Side-chain swaps in a nanobody against a PRD domain

Our target is a PRD domain from Eubacteriales: MNEMETLYERLAILEQGGLITPHVSEQVKKIIGLVFERKERPDMEKLEMFTTHIAMAIQRILNGERENPLDDAVLAGLREEAVYPDAERFAQNIYEHTDIEFPEVEKGYLVVHLCNLFS

Our starting nanobody, numbered sequentially along its chain, is: QLQLVESGGGLVQAGGSLRLSCTASGSIYGAGWFRQGPGKEREFVAVISWNGDSTYYVDSVKGRFTISRDNAKNTLYLQMNSLKSEDTAVYYCAASKTSKEVKIYWGKGTRVTVSS

Structure prediction before any mutation:
């Protein structure tokens, strides 16, 4: 099973588990496609964690649910990360290639996850 | 409206075992366990399909944790063996009522502390 198929299988299990809808699964597959287009590929452990995090985030966005806002200190430290410019650019690609309108608090969490993914 | 109540948390020594339970006020479709460690985002632990045939676990707990369900009792379980200090967290169960309307209901959590 190749790397992309492994991530798709994880999404299918979350879908069978009733934790995400087929639409969320489809949007996350688009994001995975964007990751696989990158020259530098994150390892599979990070990709599996990211896939689950983003799937659950998109599902709660569509449910109208919100996480607690990130601590201001965490947000400030995030902007100091070497990978932050890449993470921000990739977040813009996600906004452009999915039909998900991320609330501001979720944009913050997305960038945290992307920084972890690209580290 | 679905209510979820976790139980079974507590203080345990590293290498020990705990069994968490989550009882729902009604039928549940799909379900899973999540946890939140100190200063961390809530993370996925395990998910189980509505009929129990498919399970999936985060890599850090594979081989140590087992998710199961008893649909007659509207109850979800997490058997946690070979516990490590890194498993210290508040554990939450999550469930949906239907396959079509995915609204995820959360319990209030049960605290697990693993001492070294």
């Amino acid at each position: 099973m190749n790397e992309m198929e492994t991530l798709y299988e994880r999404l299918a299990i979350l879908e069978q588990g009733g934790l995400i809808t087929p639409h969320v699964s489809e949007q996350v597959k688009k994001i995975i496609g964007l990751v696989f287009e990158r020259k530098e590929r994150p390892d599979m452990e990070k990709l599996e964690m990211f896939t689950t995090h983003i799937a659950m985030a998109i599902q709660r966005i569509l449910n109208g649910e919100r996480e607690n806002p990130l601590d201001d200190a965490v947000l400030a430290g995030l902007r100091e990360e070497a990978v932050y410019p890449d993470a921000e650019r990739f977040a813009q690609n996600i906004y452009e290639h999915t039909d998900i309108e991320f609330p501001e608090v979720e944009k913050g969490y997305l960038v945290v996850h992307l920084c972890n993914l690209f580290s | 409206q679905l209510q979820l109540v976790e139980s079974g948390g507590g203080l345990v020594q590293a290498g020990g075992s705990l069994r968490l339970s989550c009882t729902a006020s009604g039928s549940i479709y799909g379900a899973g366990w999540f946890r939140q460690g100190p200063g961390k985002e809530r993370e996925f632990v395990a998910v189980i399909s509505w009929n129990g045939d498919s399970t999936y676990y985060v890599d850090s707990v594979k081989g140590r944790f087992t998710i199961s369900r008893d649909n007659a009792k509207n109850t979800l379980y997490l058997q946690m063996n070979s516990l490590k200090s890194e498993d210290t967290a508040v554990y939450y169960c999550a469930a949906s009522k239907t396959s079509k309307e995915v609204k995820i209901y959360w319990g209030k959590g049960t605290r697990v502390t693993v001492s070294s």

Every structure and outcome here comes from a computer prediction, and none has been measured at the bench.

We begin with isoleucine in place of Gly30, in the binder's first antigen-binding loop, CDR1. The predicted grip on the target loosens. A bulky, branched residue may restrict a loop that glycine leaves flexible, but neither design has a reliable pose in which to check that. The starting design is our running best.

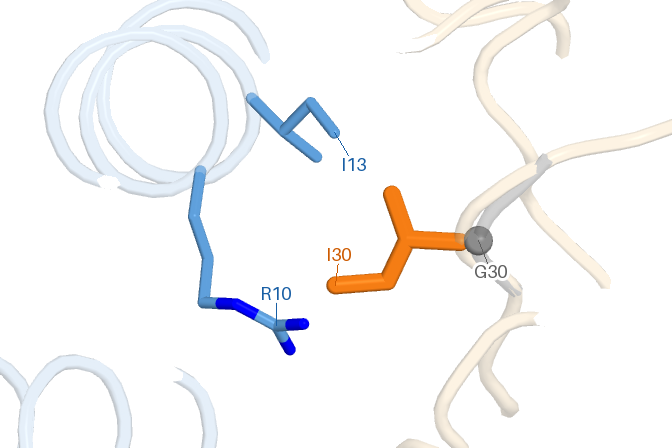
Isoleucine in place of Gly30, with the old binder laid onto the new pose, the old residue gray, the new one orange, and target Arg10 and Ile13 blue. In every panel, a dashed line is a polar contact in that particular model; the text counts only contacts that most of the models share.

Next come asparagine in place of Tyr29, in CDR1, and aspartate in place of Ser49, in CDR2. Honestly, this variant looks like a step backward in the prediction. It gives up an aromatic ring and adds a negative charge, but without a dependable placement we can't tie the loss to either.

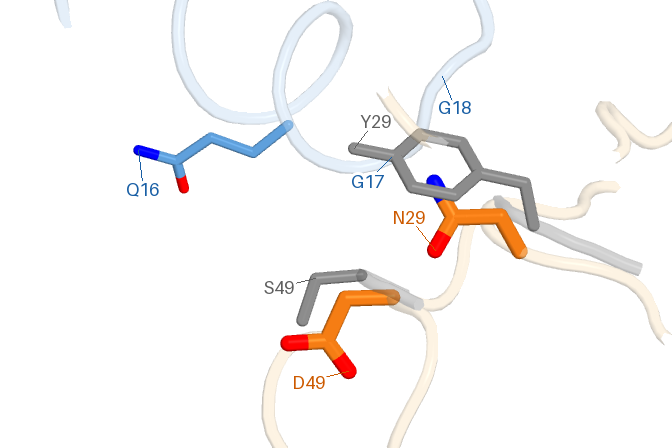
Asparagine in place of Tyr29 and aspartate in place of Ser49, with target Gln16, Gly17 and Gly18.

For the binder carrying phenylalanine in place of Tyr56 and glutamate in place of Ser96, the computed association is disfavored relative to the running best. One swap removes a hydroxyl just past CDR2, and the other puts an acid early in CDR3. There are no trustworthy contacts to explain the result.

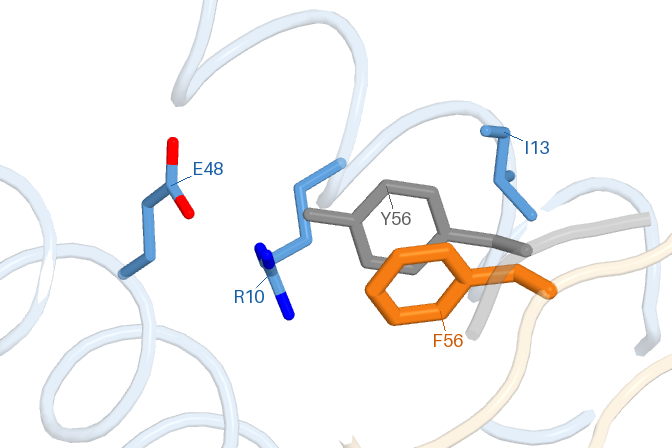
Phenylalanine in place of Tyr56, with target Arg10, Ile13 and Glu48.

Now take threonine in place of Gly30, with tyrosine in place of Ile104 near the end of CDR3. According to the prediction, the pair makes the binder worse at holding the target. Both positions gain bulk and a hydroxyl, though where these sit against the target is unresolved.

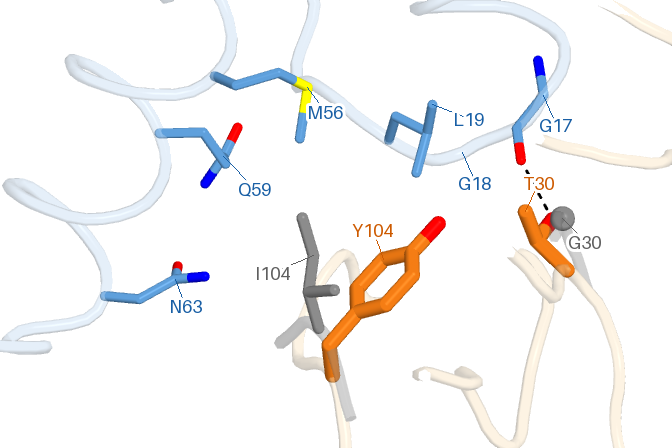
Tyrosine in place of Ile104 and threonine in place of Gly30, with target Gly17, Gly18, Leu19, Met56, Gln59 and Asn63.

With serine in place of Trp50 and isoleucine in place of Lys97, the modelled grip neither tightens nor loosens. CDR2 loses a large ring and CDR3 loses a positive charge. The pose is still uncertain, and the swaps could be harmless or could cancel, so we keep the starting design.

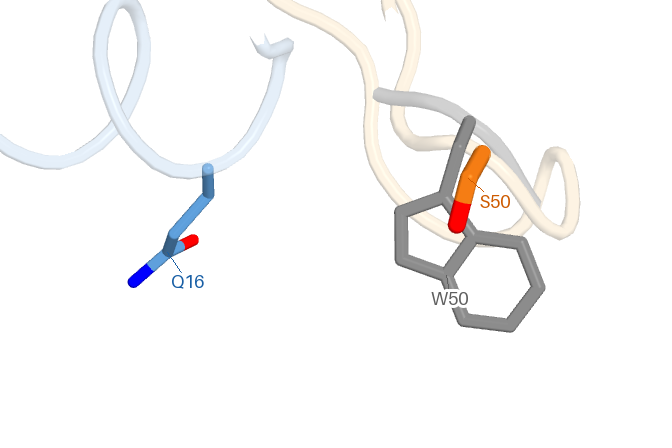
Serine in place of Trp50, with target Gln16.

What about threonine in place of Gly30 by itself? Frankly, the prediction looks like a step backward. As with isoleucine, the side chain branches close to the backbone, so we might infer that CDR1 needs glycine's small size or freedom here. We have no firm pose to confirm it.

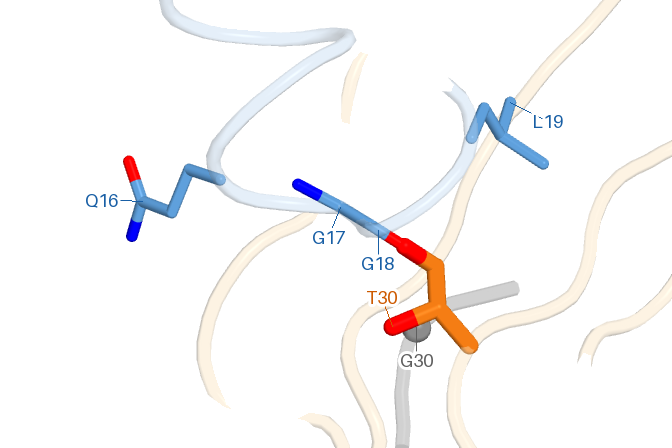
Threonine in place of Gly30, with target Gln16, Gly17, Gly18 and Leu19.

For the binder with valine in place of Ser54 and threonine in place of Ser96, association is predicted to be less favorable than for the running best. Small serines in CDR2 and CDR3 both become branched residues. Crowding is conceivable, but the binder's position is too uncertain to say.

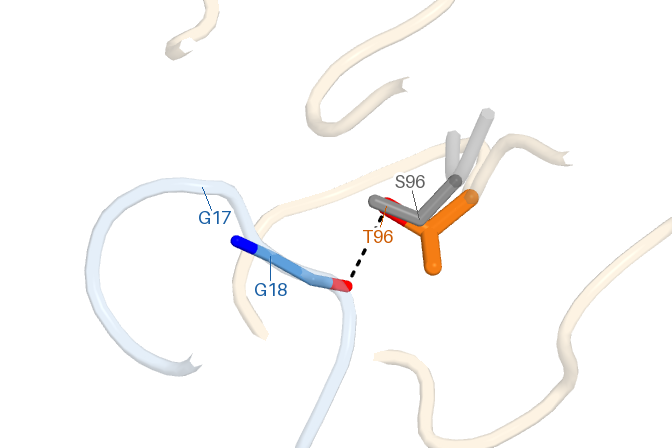
Threonine in place of Ser96, with target Gly17 and Gly18.

Isoleucine in place of Gly30 returns, now with proline in place of Ser54. The prediction says this variant is worse at holding the target. Proline restricts the CDR2 backbone, but the isoleucine is already unfavorable alone, and no settled pose reveals what proline adds.

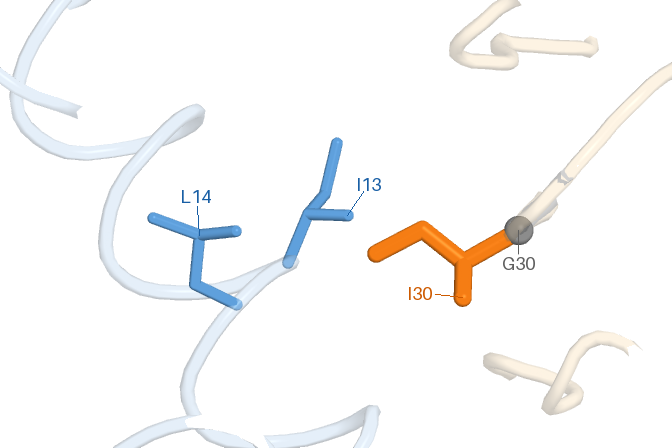
Isoleucine in place of Gly30, with the old binder laid onto the new pose and target Ile13 and Leu14 drawn.

With arginine in place of both Tyr29 and Ala31, the expected grip is neither tighter nor looser. These long, positive side chains in the CDR1 region leave the binder without a well-defined position on the target. The starting design remains the running best.

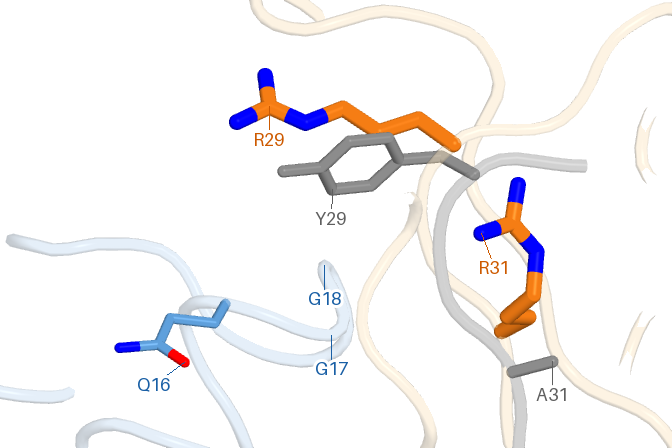
Arginine in place of Ala31 and Tyr29, with target Gln16, Gly17 and Gly18.

Over in CDR3, we have arginine in place of both Ser99 and Glu101. Honestly, the computed result looks like a wash. The loop becomes considerably more positive, yet no convincing pose emerges, which suggests that charge here isn't enough to place the binder.

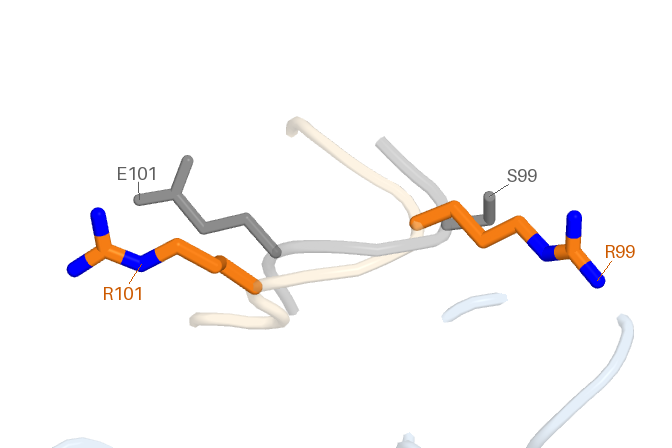
Arginine in place of Ser99 and Glu101, with no target residue close enough to draw.

For the binder carrying threonine in place of Ser49 and leucine in place of Tyr56, the predicted association is strongly favored over the running best. Where we had no reliable pose, we now have contacts to read. Binder Thr49 rests against target Gln16, and binder Leu56 nestles against Arg10, Ile13 and Leu14 on the same target helix.

Leucine plausibly suits that greasy patch, which may include the hydrocarbon stem of the arginine, better than a broad, rigid ring does. Threonine keeps serine's hydroxyl and adds a methyl group for packing. The swaps arrive together, so neither gets sole credit, and both go into the new running best.

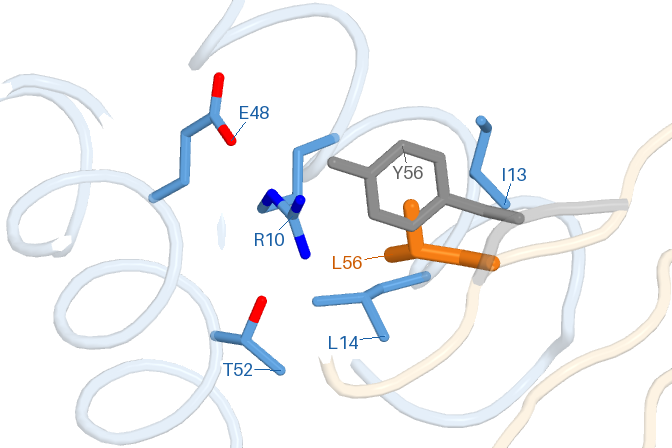
Leucine in place of Tyr56, with target Arg10, Ile13, Leu14, Glu48 and Thr52.

On that background come histidine in place of Thr49 and leucine in place of Val102, in CDR3. According to the prediction, they make the binder far worse at holding the target. Binder His49 still meets target Gln16, but where Val102 touched target Ile20 and Thr21, Leu102 reaches only Thr21.

Elsewhere, binder Val47 gains contact with target Leu14, while binder Phe44, Asp59 and Ser96 lose their packing against target Leu19, Met49 and Gly18, respectively. The larger side chains may shift the whole binder, though we can't separate their effects. We keep neither.

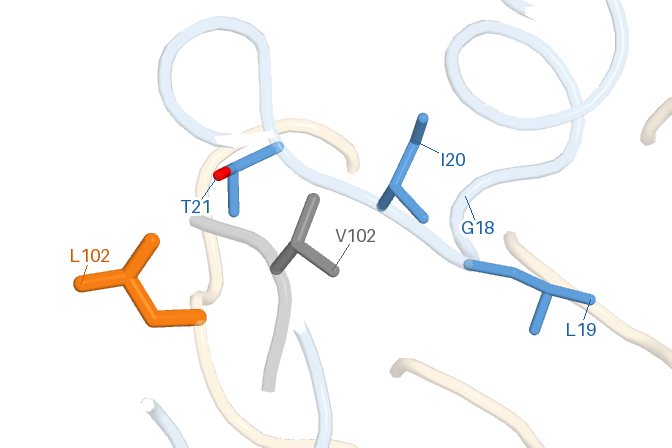
Leucine in place of Val102, with target Gly18, Leu19, Ile20 and Thr21.

With asparagine in place of Thr49 and glutamine in place of Ser96, the predicted grip loosens sharply. In the running best, Thr49 lies against target Gln16, and Ser96 touches target Gly18 and hydrogen-bonds to its backbone. With the two amides, the binder can no longer be placed reliably. Losing threonine's compact shape could matter, but either swap may be responsible, and both are dropped.

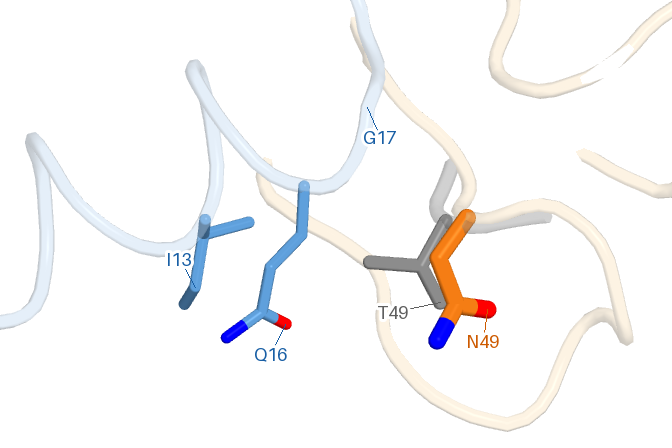
Asparagine in place of Thr49, with target Ile13, Gln16 and Gly17.

Now consider arginine in place of Ser96 and asparagine in place of Lys97. Honestly, this variant looks like an improvement in the prediction. Like the serine, binder Arg96 lies against target Gly18 and hydrogen-bonds to its backbone, a role that suits a long side chain rich in donors. Binder position 97 makes no lasting target contact before or after.

The new contacts appear in CDR2, where binder Thr49 reaches target Ile13 and binder Trp50 forms a backbone-to-backbone hydrogen bond with target Gln16. That suggests the binder seats more snugly, though we can't say which swap does it. Both join the running best.

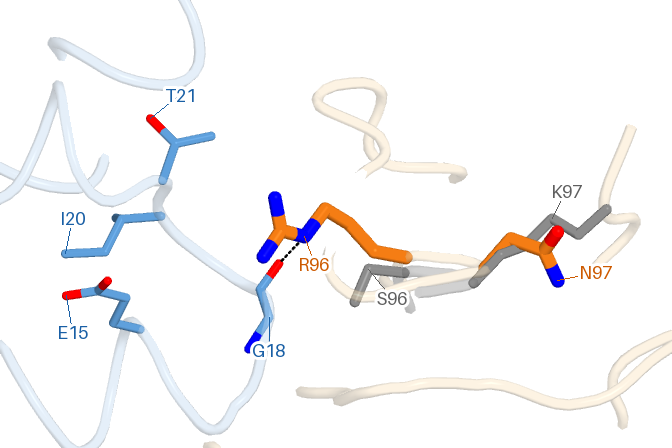
Arginine in place of Ser96 and asparagine in place of Lys97, with target Glu15, Gly18, Ile20 and Thr21.

For the binder carrying tyrosine in place of Val47, on the strand leading into CDR2, the modelled association is heavily disfavored relative to the running best. Valine fits against target Gly17 and Leu19, where the helix gives way to a loop. With tyrosine, the well-defined pose disappears, probably because the ring is too large for that space. Valine stays.

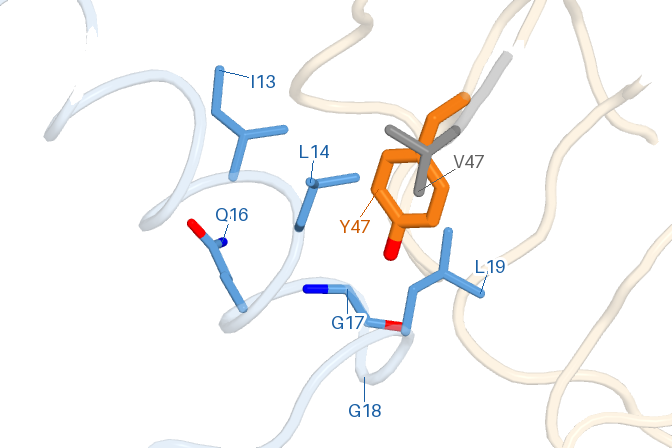
Tyrosine in place of Val47, with target Ile13, Leu14, Gln16, Gly17, Gly18 and Leu19.

According to the prediction, glycine in place of Ala31, at the edge of CDR1, makes the binder better at holding the target. Both residues form a backbone-to-backbone hydrogen bond with target Gly17, and binder Trp106 actually loses its packing against target Glu65, so the contacts don't explain the gain. Perhaps removing the methyl group lets the backbones meet with less strain. We keep the glycine.

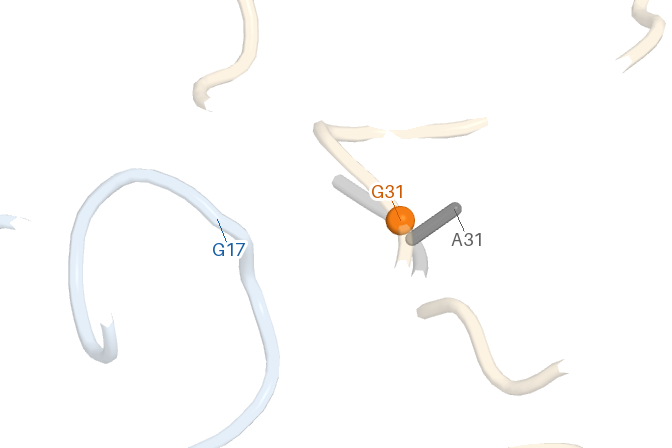
Glycine in place of Ala31, with target Gly17.

That gives us the overall best design, carrying Gly31, Thr49, Leu56, Arg96 and Asn97. It has a confidently modelled interface and is predicted to hold the target far better than the starting design.

Its sequence is: QLQLVESGGGLVQAGGSLRLSCTASGSIYGGGWFRQGPGKEREFVAVITWNGDSTLYVDSVKGRFTISRDNAKNTLYLQMNSLKSEDTAVYYCAARNTSKEVKIYWGKGTRVTVSS

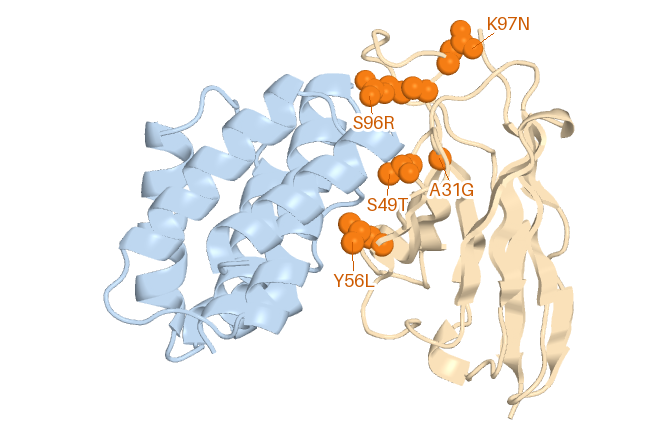
The whole final complex, with the target pale blue, the binder pale orange, and side chains that differ from the start as orange spheres.

So what does this target want? The predictions favor compact packing along its helix from Arg10 to Gly17, with an aliphatic leucine at binder position 56 paired with a small, branched threonine at 49. They also favor hydrogen bonds to the target's backbone where that helix becomes a loop. Binder Trp50 and Gly31 use their own backbones to meet target Gln16 and Gly17, with glycine preferred over alanine at 31. Binder Arg96, favored together with Asn97, reaches the backbone of target Gly18 and Ile20.

Around that core, hydrophobic binder residues Phe34, Phe44, Val47 and Ile104 gather on target Leu19. Binder Glu41 forms a salt bridge with target Arg60, while binder Gln36 and Trp106 hydrogen-bond to target Glu67 and Glu65. Most of these supporting positions are never swapped, so their ideal side chains remain open.

The predictions argue against a bulky ring at binder position 47 and, at least in the starting design, against branched residues at 30. Histidine and asparagine at 49 are suspect too, although each appears only alongside another swap. Above all, they favor side chains small enough to let the two backbones meet, with hydrophobic packing on either side.